Student: The target is the GOLD domain-containing protein from Hymenobacter: MNILLFAAFALGLTSCLSTSPDTCQSTALTPVLSATGPKTIAVNQPATFTLSYEIQNGCGTFAGLQEQANTDTRLVGVNIKYDGCNCPQTVTPAQTTYTFQPTTAGTYYVRFVGSTGYLIDTLVAK

The starting nanobody is: DVQLVESGGGLVQAGGSLRLSCAASGFTPSFFLEYWGRQAPGKGREWVSDIDLINGEIYYASSVKGRFTISRDNAKNTLYLQMNNLKPEDTALYYCVKIRFRGGFLHLVWGQGTQVTVSS

A model of the two together, with the target as the first chain:
Amino acid sequence: MNILLFAAFALGLTSCLSTSPDTCQSTALTPVLSATGPKTIAVNQPATFTLSYEIQNGCGTFAGLQEQANTDTRLVGVNIKYDGCNCPQTVTPAQTTYTFQPTTAGTYYVRFVGSTGYLIDTLVAK
Amino acid sequence: DVQLVESGGGLVQAGGSLRLSCAASGFTPSFFLEYWGRQAPGKGREWVSDIDLINGEIYYASSVKGRFTISRDNAKNTLYLQMNNLKPEDTALYYCVKIRFRGGFLHLVWGQGTQVTVSS
């Protein structure tokens, strides 16, 4: 009398199968290779940092910045989305910008995740 | 595969202390950066403290400096956060992250987090 229970579980497993296994997608942080921007800024003015990085193959596109913050520190990483199963093996240099607007005077630390540690830009807001 | 498991969170009154642990299990690759972050209800993630394993430097957010101490037991591959003089503003889910560079990519390993609740 338990044969129907095994059949129901087998059918349930079959319904979980993907019909199209062509989704080769991932998102990964890439190291920031350089980060340049102002050393001083007026309070309530935007500070813009230019970030250089590399896209590791031809399937990659810029997928935004990852930021974690507190009052005086910004931890910033660059996300790349890789979409495709057969990617040209070309490393492509690229740039993006990160903008941060201090609202209070003080020293701020903008930290970018690099390949061997942080790249730290110190910004004095006056 | 490495897993990170945080522990040591809980409910504590203001002025109290907690010690958080982030234990690694499984294969332990060479990380170069390890940190504590936190997320309060309805807020974005906030960086708290980290250790740069290449140069040995330790950093703290200004809001926790002097109250929190990050440390590491290399033999146990465990990251710690000693939290003293806790304030209601420290209430958050605390999580650890470890970062390695492999094959042209940064690989982040995240813990699930441990809840810290500081009552007034």
């Amino acid at each position: 009398m338990n044969i129907l229970l095994f059949a129901a579980f087998a059918l349930g497993l079959t319904s979980c199968l993907s019909t199209s296994p062509d989704t080769c997608q991932s998102t990964a942080l890439t190291p920031v290779l350089s980060a340049t921007g102002p050393k001083t800024i007026a309070v309530n003015q935007p500070a813009t940092f230019t970030l250089s990085y590399e896209i590791q193959n031809g399937c990659g596109t810029f997928a935004g910045l990852q930021e974690q913050a507190n009052t005086d520190t910004r931890l910033v990483g660059v996300n790349i989305k890789y979409d495709g199963c057969n990617c040209p093996q070309t490393v492509t240099p690229a740039q993006t910008t990160y903008t941060f607007q201090p609202t209070t005077a003080g020293t701020y630390y903008v930290r970018f995740v690099g390949s061997t540690g942080y790249l730290i830009d110190t910004l004095v807001a006056k | 595969d490495v897993q990170l498991v945080e522990s040591g969170g809980g409910l504590v009154q203001a002025g109290g202390s907690l010690r958080l642990s982030c234990a690694a299990s499984g294969f332990t690759p060479s990380f170069f950066l390890e940190y504590w972050g936190r997320q309060a209800p309805g807020k974005g993630r906030e960086w708290v403290s980290d250790i740069d394993l290449i140069n040995g430097e330790i950093y703290y957010a200004s809001s926790v400096k002097g109250r929190f101490t990050i440390s590491r037991d290399n033999a146990k591959n465990t990251l710690y956060l000693q939290m003293n003089n806790l304030k209601p503003e420290d209430t958050a889910l605390y999580y650890c992250v470890k970062i390695r560079f492999r094959g042209g990519f940064l690989h982040l390993v995240w813990g699930q987090g441990t809840q810290v609740t500081v009552s007034s």

All structures and outcomes here are computed, from predicted complexes assessed at their interface, rather than measured.

Numbering each chain sequentially, the first round makes F101R in the binder's CDR3. What happens?

Tutor: The variant is more likely to bind, by the model, and F101R is carried forward. F101 rests against target P31 and S115. Arginine gives up P31 but stays against S115 and hydrogen bonds to its backbone, which suggests that this target loop suits a hydrogen bond donor.

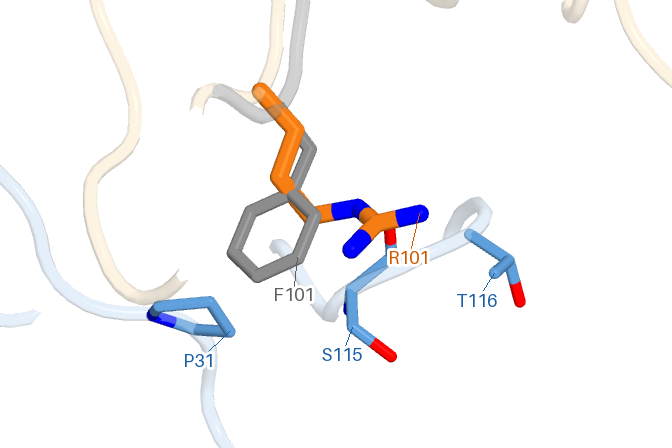
Binder mutation F101R, with the old side chain in gray, the new one in orange, and target P31, S115 and T116 in blue. In every panel, a dashed line is a polar contact in that particular model; the text goes by what most predictions agree on, which may be fewer bonds.

Student: What about D50M, in CDR2?

Tutor: A far weaker binder is expected. D50 forms a salt bridge with target R111 and both hydrogen bonds to and lies against target Y118. The variant has no reliably predicted placement, plausibly because methionine offers no negative charge to pair with the arginine.

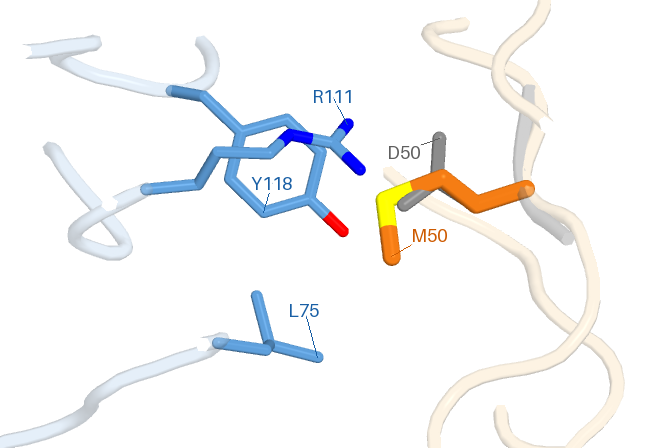
D50M laid onto the earlier design's pose, with target L75, R111 and Y118.

Student: The next round pairs Y59F in CDR2 with L108G in CDR3. How does it fare?

Tutor: By the model, it is far less likely to bind. Binder Y59 ordinarily leans on target R111 and I120, and binder L108 on target L29, but the new complex is too uncertain to read. Losing either the hydroxyl or the leucine side chain could matter, and this round cannot separate them.

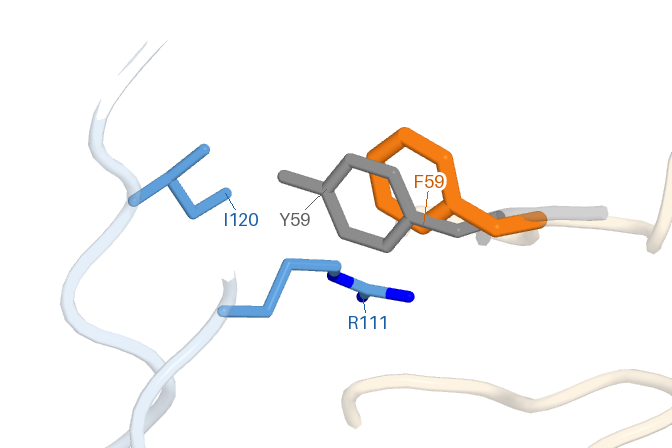
Y59F beside target R111 and I120.

Student: And Y59Q alone?

Tutor: Predicted binding is about the same, so Y59 stays. Glutamine still touches target R111 but loses I120, and binder W47 loses its contact with target L75. The aromatic ring at 59 appears dispensable.

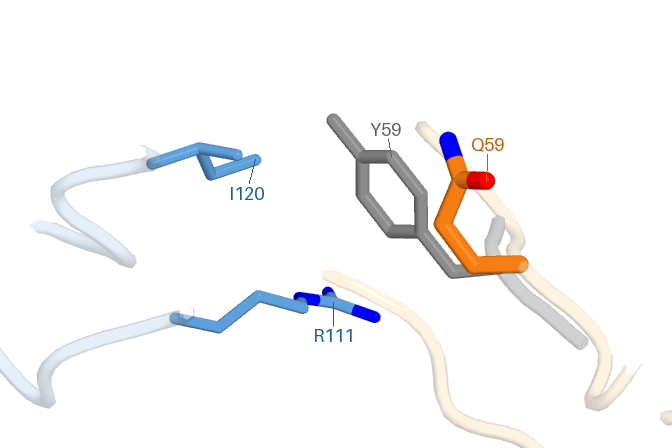
Y59Q with target R111 and I120.

Student: What does L106I do in CDR3?

Tutor: It gives an expected weaker binder. L106 makes a backbone-to-backbone hydrogen bond with target L29 and nestles among L29, T30, P31 and V113. Isoleucine keeps all of that except T30, and binder W47 again loses target L75. Branching closer to the backbone may fit this surface less well.

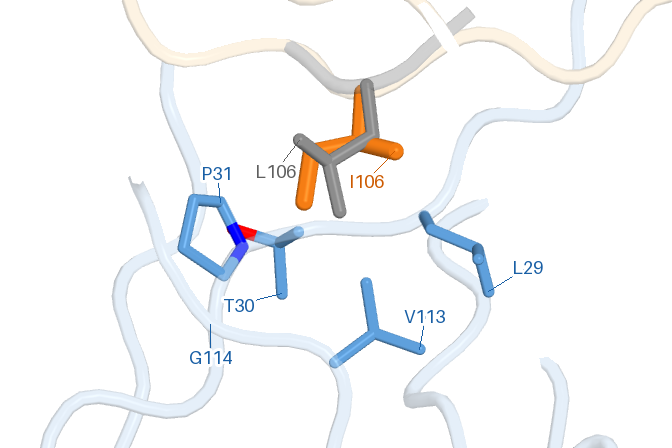
L106I among target L29, T30, P31 and V113.

Student: How about its neighbor, with F105Y?

Tutor: The model finds it about as likely to bind, and F105 remains. Both rings lie against target Q56 and Y82. Tyrosine also reaches target A28, while binder W47 loses target L75, and the added hydroxyl shows no hydrogen bond to the target.

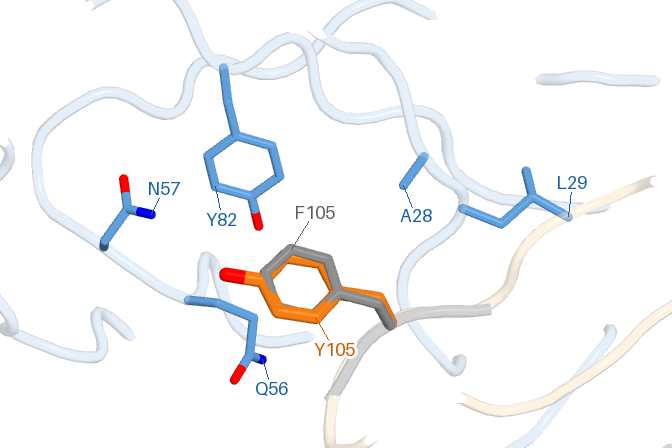
F105Y near target A28, Q56 and Y82.

Student: Next come F32Y in CDR1 and R101H, together. What is the result?

Tutor: The pair is expected to make a stronger binder, and it becomes the best design so far. F32 touches target T116 and G117, whereas Y32 touches S115 and T116 and hydrogen bonds to the backbone of G114. H101 keeps arginine's bond to the target S115 backbone and regains P31, perhaps because histidine offers both a ring and a donor. Neither mutation can take the credit alone.

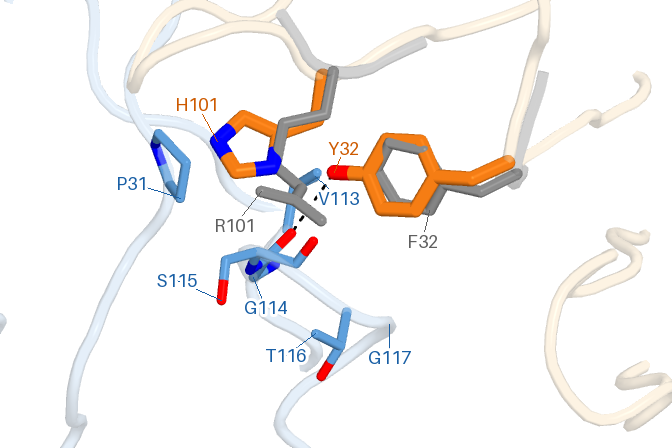
F32Y and R101H with target P31, G114, S115, T116 and G117.

Student: On that design, what do D50I and D52F do in CDR2?

Tutor: They make binding far less likely, by the model, which cannot place the variant with confidence. Isoleucine cannot form the salt bridge with target R111, and phenylalanine adds bulk where D52 only grazes target T116, G117 and Y118. Either could contribute.

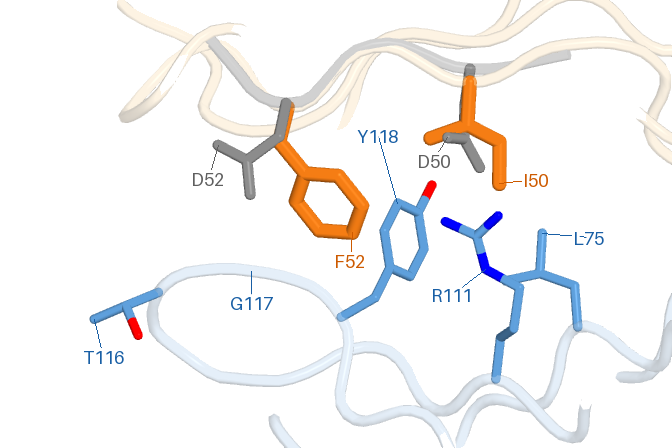
D50I and D52F laid onto the earlier design's pose, with target R111, T116, G117 and Y118.

Student: What happens with L106W?

Tutor: The prediction is a much weaker binder, with no dependable bound arrangement. Tryptophan is probably too large for the spot leucine occupies among target L29, T30, P31 and V113.

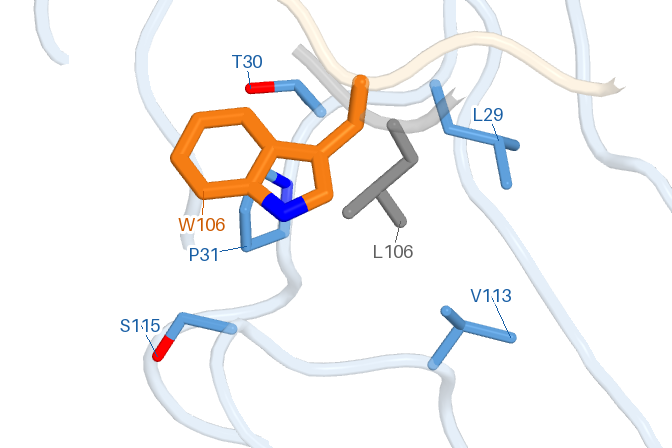
L106W with target L29, T30, P31 and V113.

Student: And Y32L?

Tutor: Expected binding hardly changes, so Y32 is retained. Leucine loses the hydrogen bond to target G114 but lies along S115, T116 and G117. That bond therefore seems optional when the side chain still covers the loop.

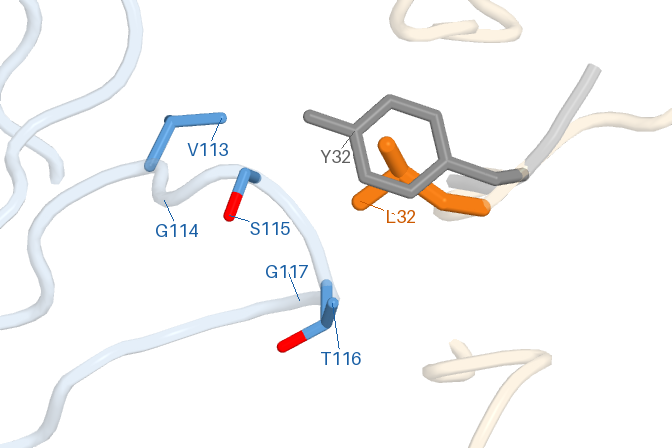
Y32L beside target G114, S115, T116 and G117.

Student: This round combines D50E and Y59F. How does it compare?

Tutor: It is far less likely to bind than the best design so far, by the model. Yet E50 keeps the salt bridge with target R111 and both interactions with Y118, while F59 stays on target R111 and loses only I120. The contacts don't explain so large a drop. Glutamate's extra length may strain the fit, but neither mutation is isolated.

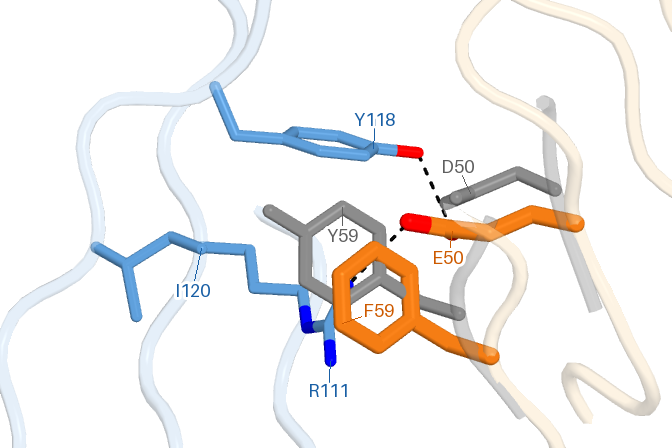
D50E and Y59F with target R111, Y118 and I120.

Student: What about D50Q by itself?

Tutor: Expect a far weaker binder; no trustworthy complex emerges. Glutamine can hydrogen bond, but it is neutral and longer than aspartate, so polarity alone seems insufficient beside target R111 and Y118.

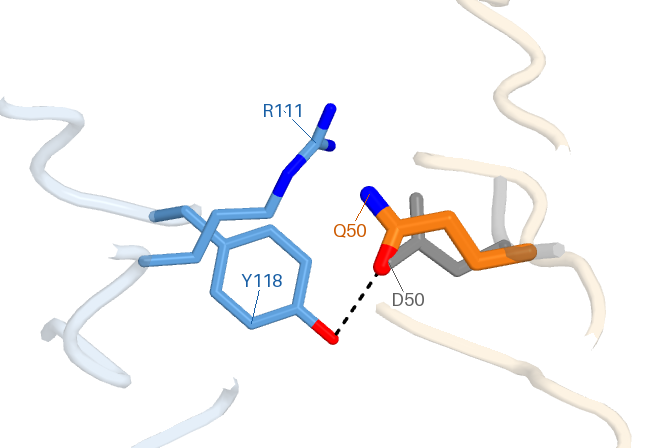
D50Q near target R111 and Y118.

Student: How does L106K fare?

Tutor: Binding becomes much less likely, by the model, and the binder's position is uncertain. Lysine would bring a charge to the largely nonpolar patch around target L29, P31 and V113, where shedding its water is probably costly.

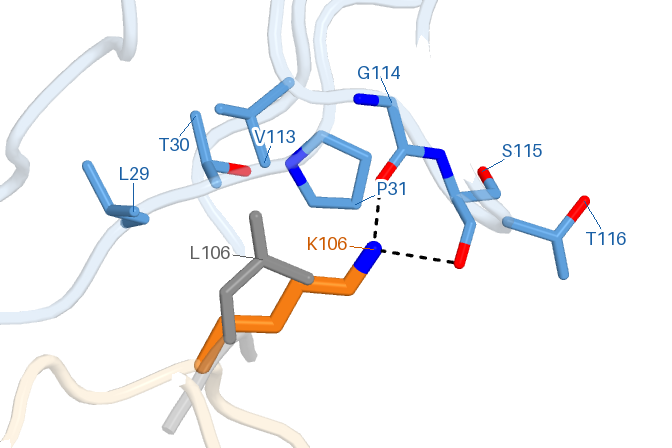
L106K among target L29, T30, P31 and V113.

Student: And D50E together with H101P?

Tutor: That variant is expected to bind far more weakly, and its contacts cannot be read reliably. Proline restricts the CDR3 backbone and lacks histidine's side-chain donor for target S115, while glutamate lengthens the side chain facing target R111. Both rounds containing D50E fare badly, which casts suspicion on it without proving it responsible.

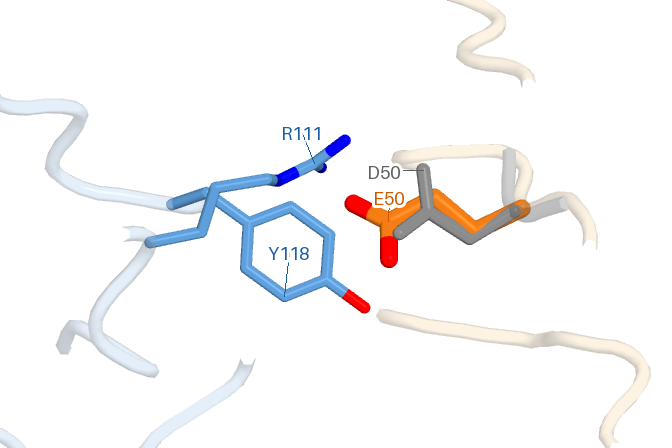
D50E laid onto the earlier design's pose, with target R111 and Y118.

Student: What does D52N do?

Tutor: It makes the design far more likely to bind, by the model, and is carried forward. Where D52 only skims target T116, G117 and Y118, N52 hydrogen bonds to the T116 backbone, and binder I54 now settles against T116 too. Asparagine is nearly the same size as aspartate but is neutral and can donate a hydrogen bond, which plausibly lets CDR2 sit closer to this loop.

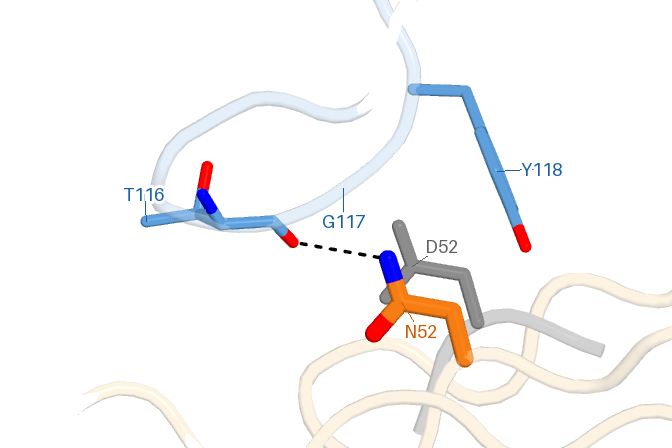
D52N beside target T116, G117 and Y118.

Student: From there, what about I54Q in CDR2 with G103P in CDR3?

Tutor: A weaker binder is predicted, so neither is kept. Q54 only brushes target S115 and T116, giving up isoleucine's close contact with T116. Position 103 scarcely reaches target Q56 either way, but binder H101 loses target P31. Lost nonpolar contact, a stiffer CDR3 or both could be the cause.

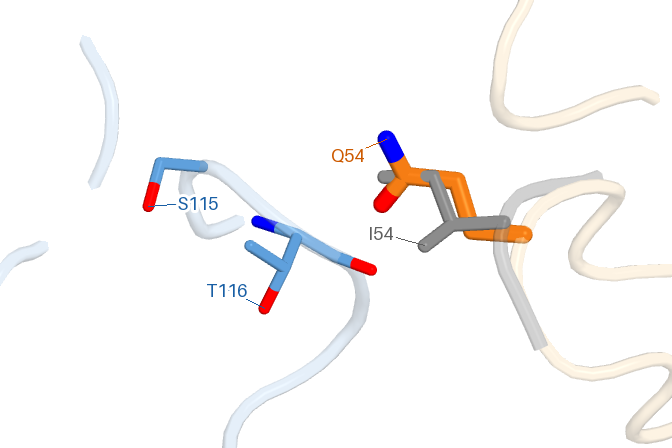
I54Q near target S115 and T116.

Student: And H107Y, in CDR3?

Tutor: The modelled likelihood of binding is essentially unchanged, and H107 stays. Neither side chain keeps a consistent contact with the target, which fits that result.

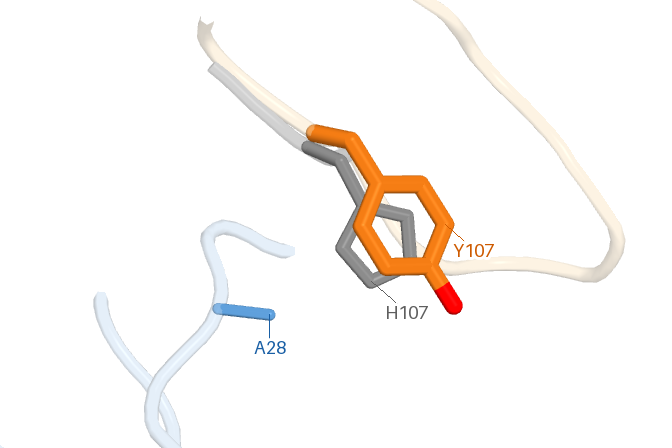
H107Y with target A28.

Student: Which design comes out best overall?

Tutor: The one carrying F32Y, D52N and F101H relative to the start. It is expected to be a far stronger binder than the starting design, and its interface is confidently predicted.

Its sequence is: DVQLVESGGGLVQAGGSLRLSCAASGFTPSFYLEYWGRQAPGKGREWVSDINLINGEIYYASSVKGRFTISRDNAKNTLYLQMNNLKPEDTALYYCVKIRHRGGFLHLVWGQGTQVTVSS

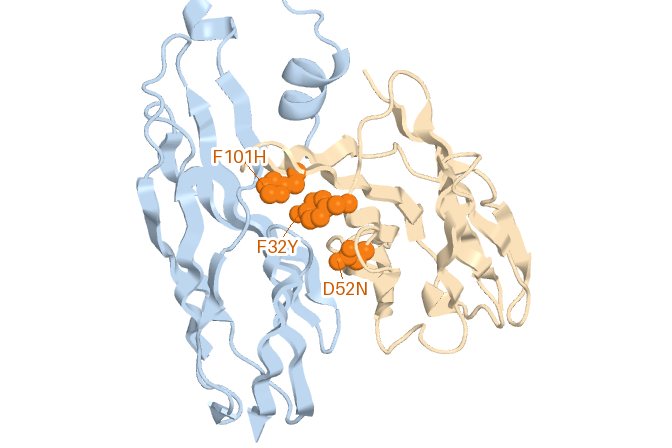
The whole final complex, with the target in pale blue, the binder in pale orange and the side chains that differ from the start as orange spheres.

Student: So what does this target want from a binder?

Tutor: The predictions favor two anchors: a short acidic side chain at binder 50, aspartate against target R111 and Y118, and leucine at binder 106, fitted among target L29, T30, P31 and V113.

Along the target's G114 to G117 loop, they favor hydrogen bonds to the backbone, most clearly from binder N52 and also from histidine or arginine at 101, with nonpolar I54 alongside. The binder's framework also meets target Q68 through R45 and Y95, and N70 through E46 and W47, though no round tests those positions.

There is more latitude elsewhere in the binder: tyrosine or leucine at 32, tyrosine or glutamine at 59, phenylalanine or tyrosine at 105, and histidine or tyrosine at 107. The predictions argue against neutral replacements at 50 and against bulky, charged or beta-branched ones at 106. D50E, D52F, I54Q, Y59F, H101P, G103P and L108G deserve caution, although each appears only in unfavorable pairs, so its own cost is unknown.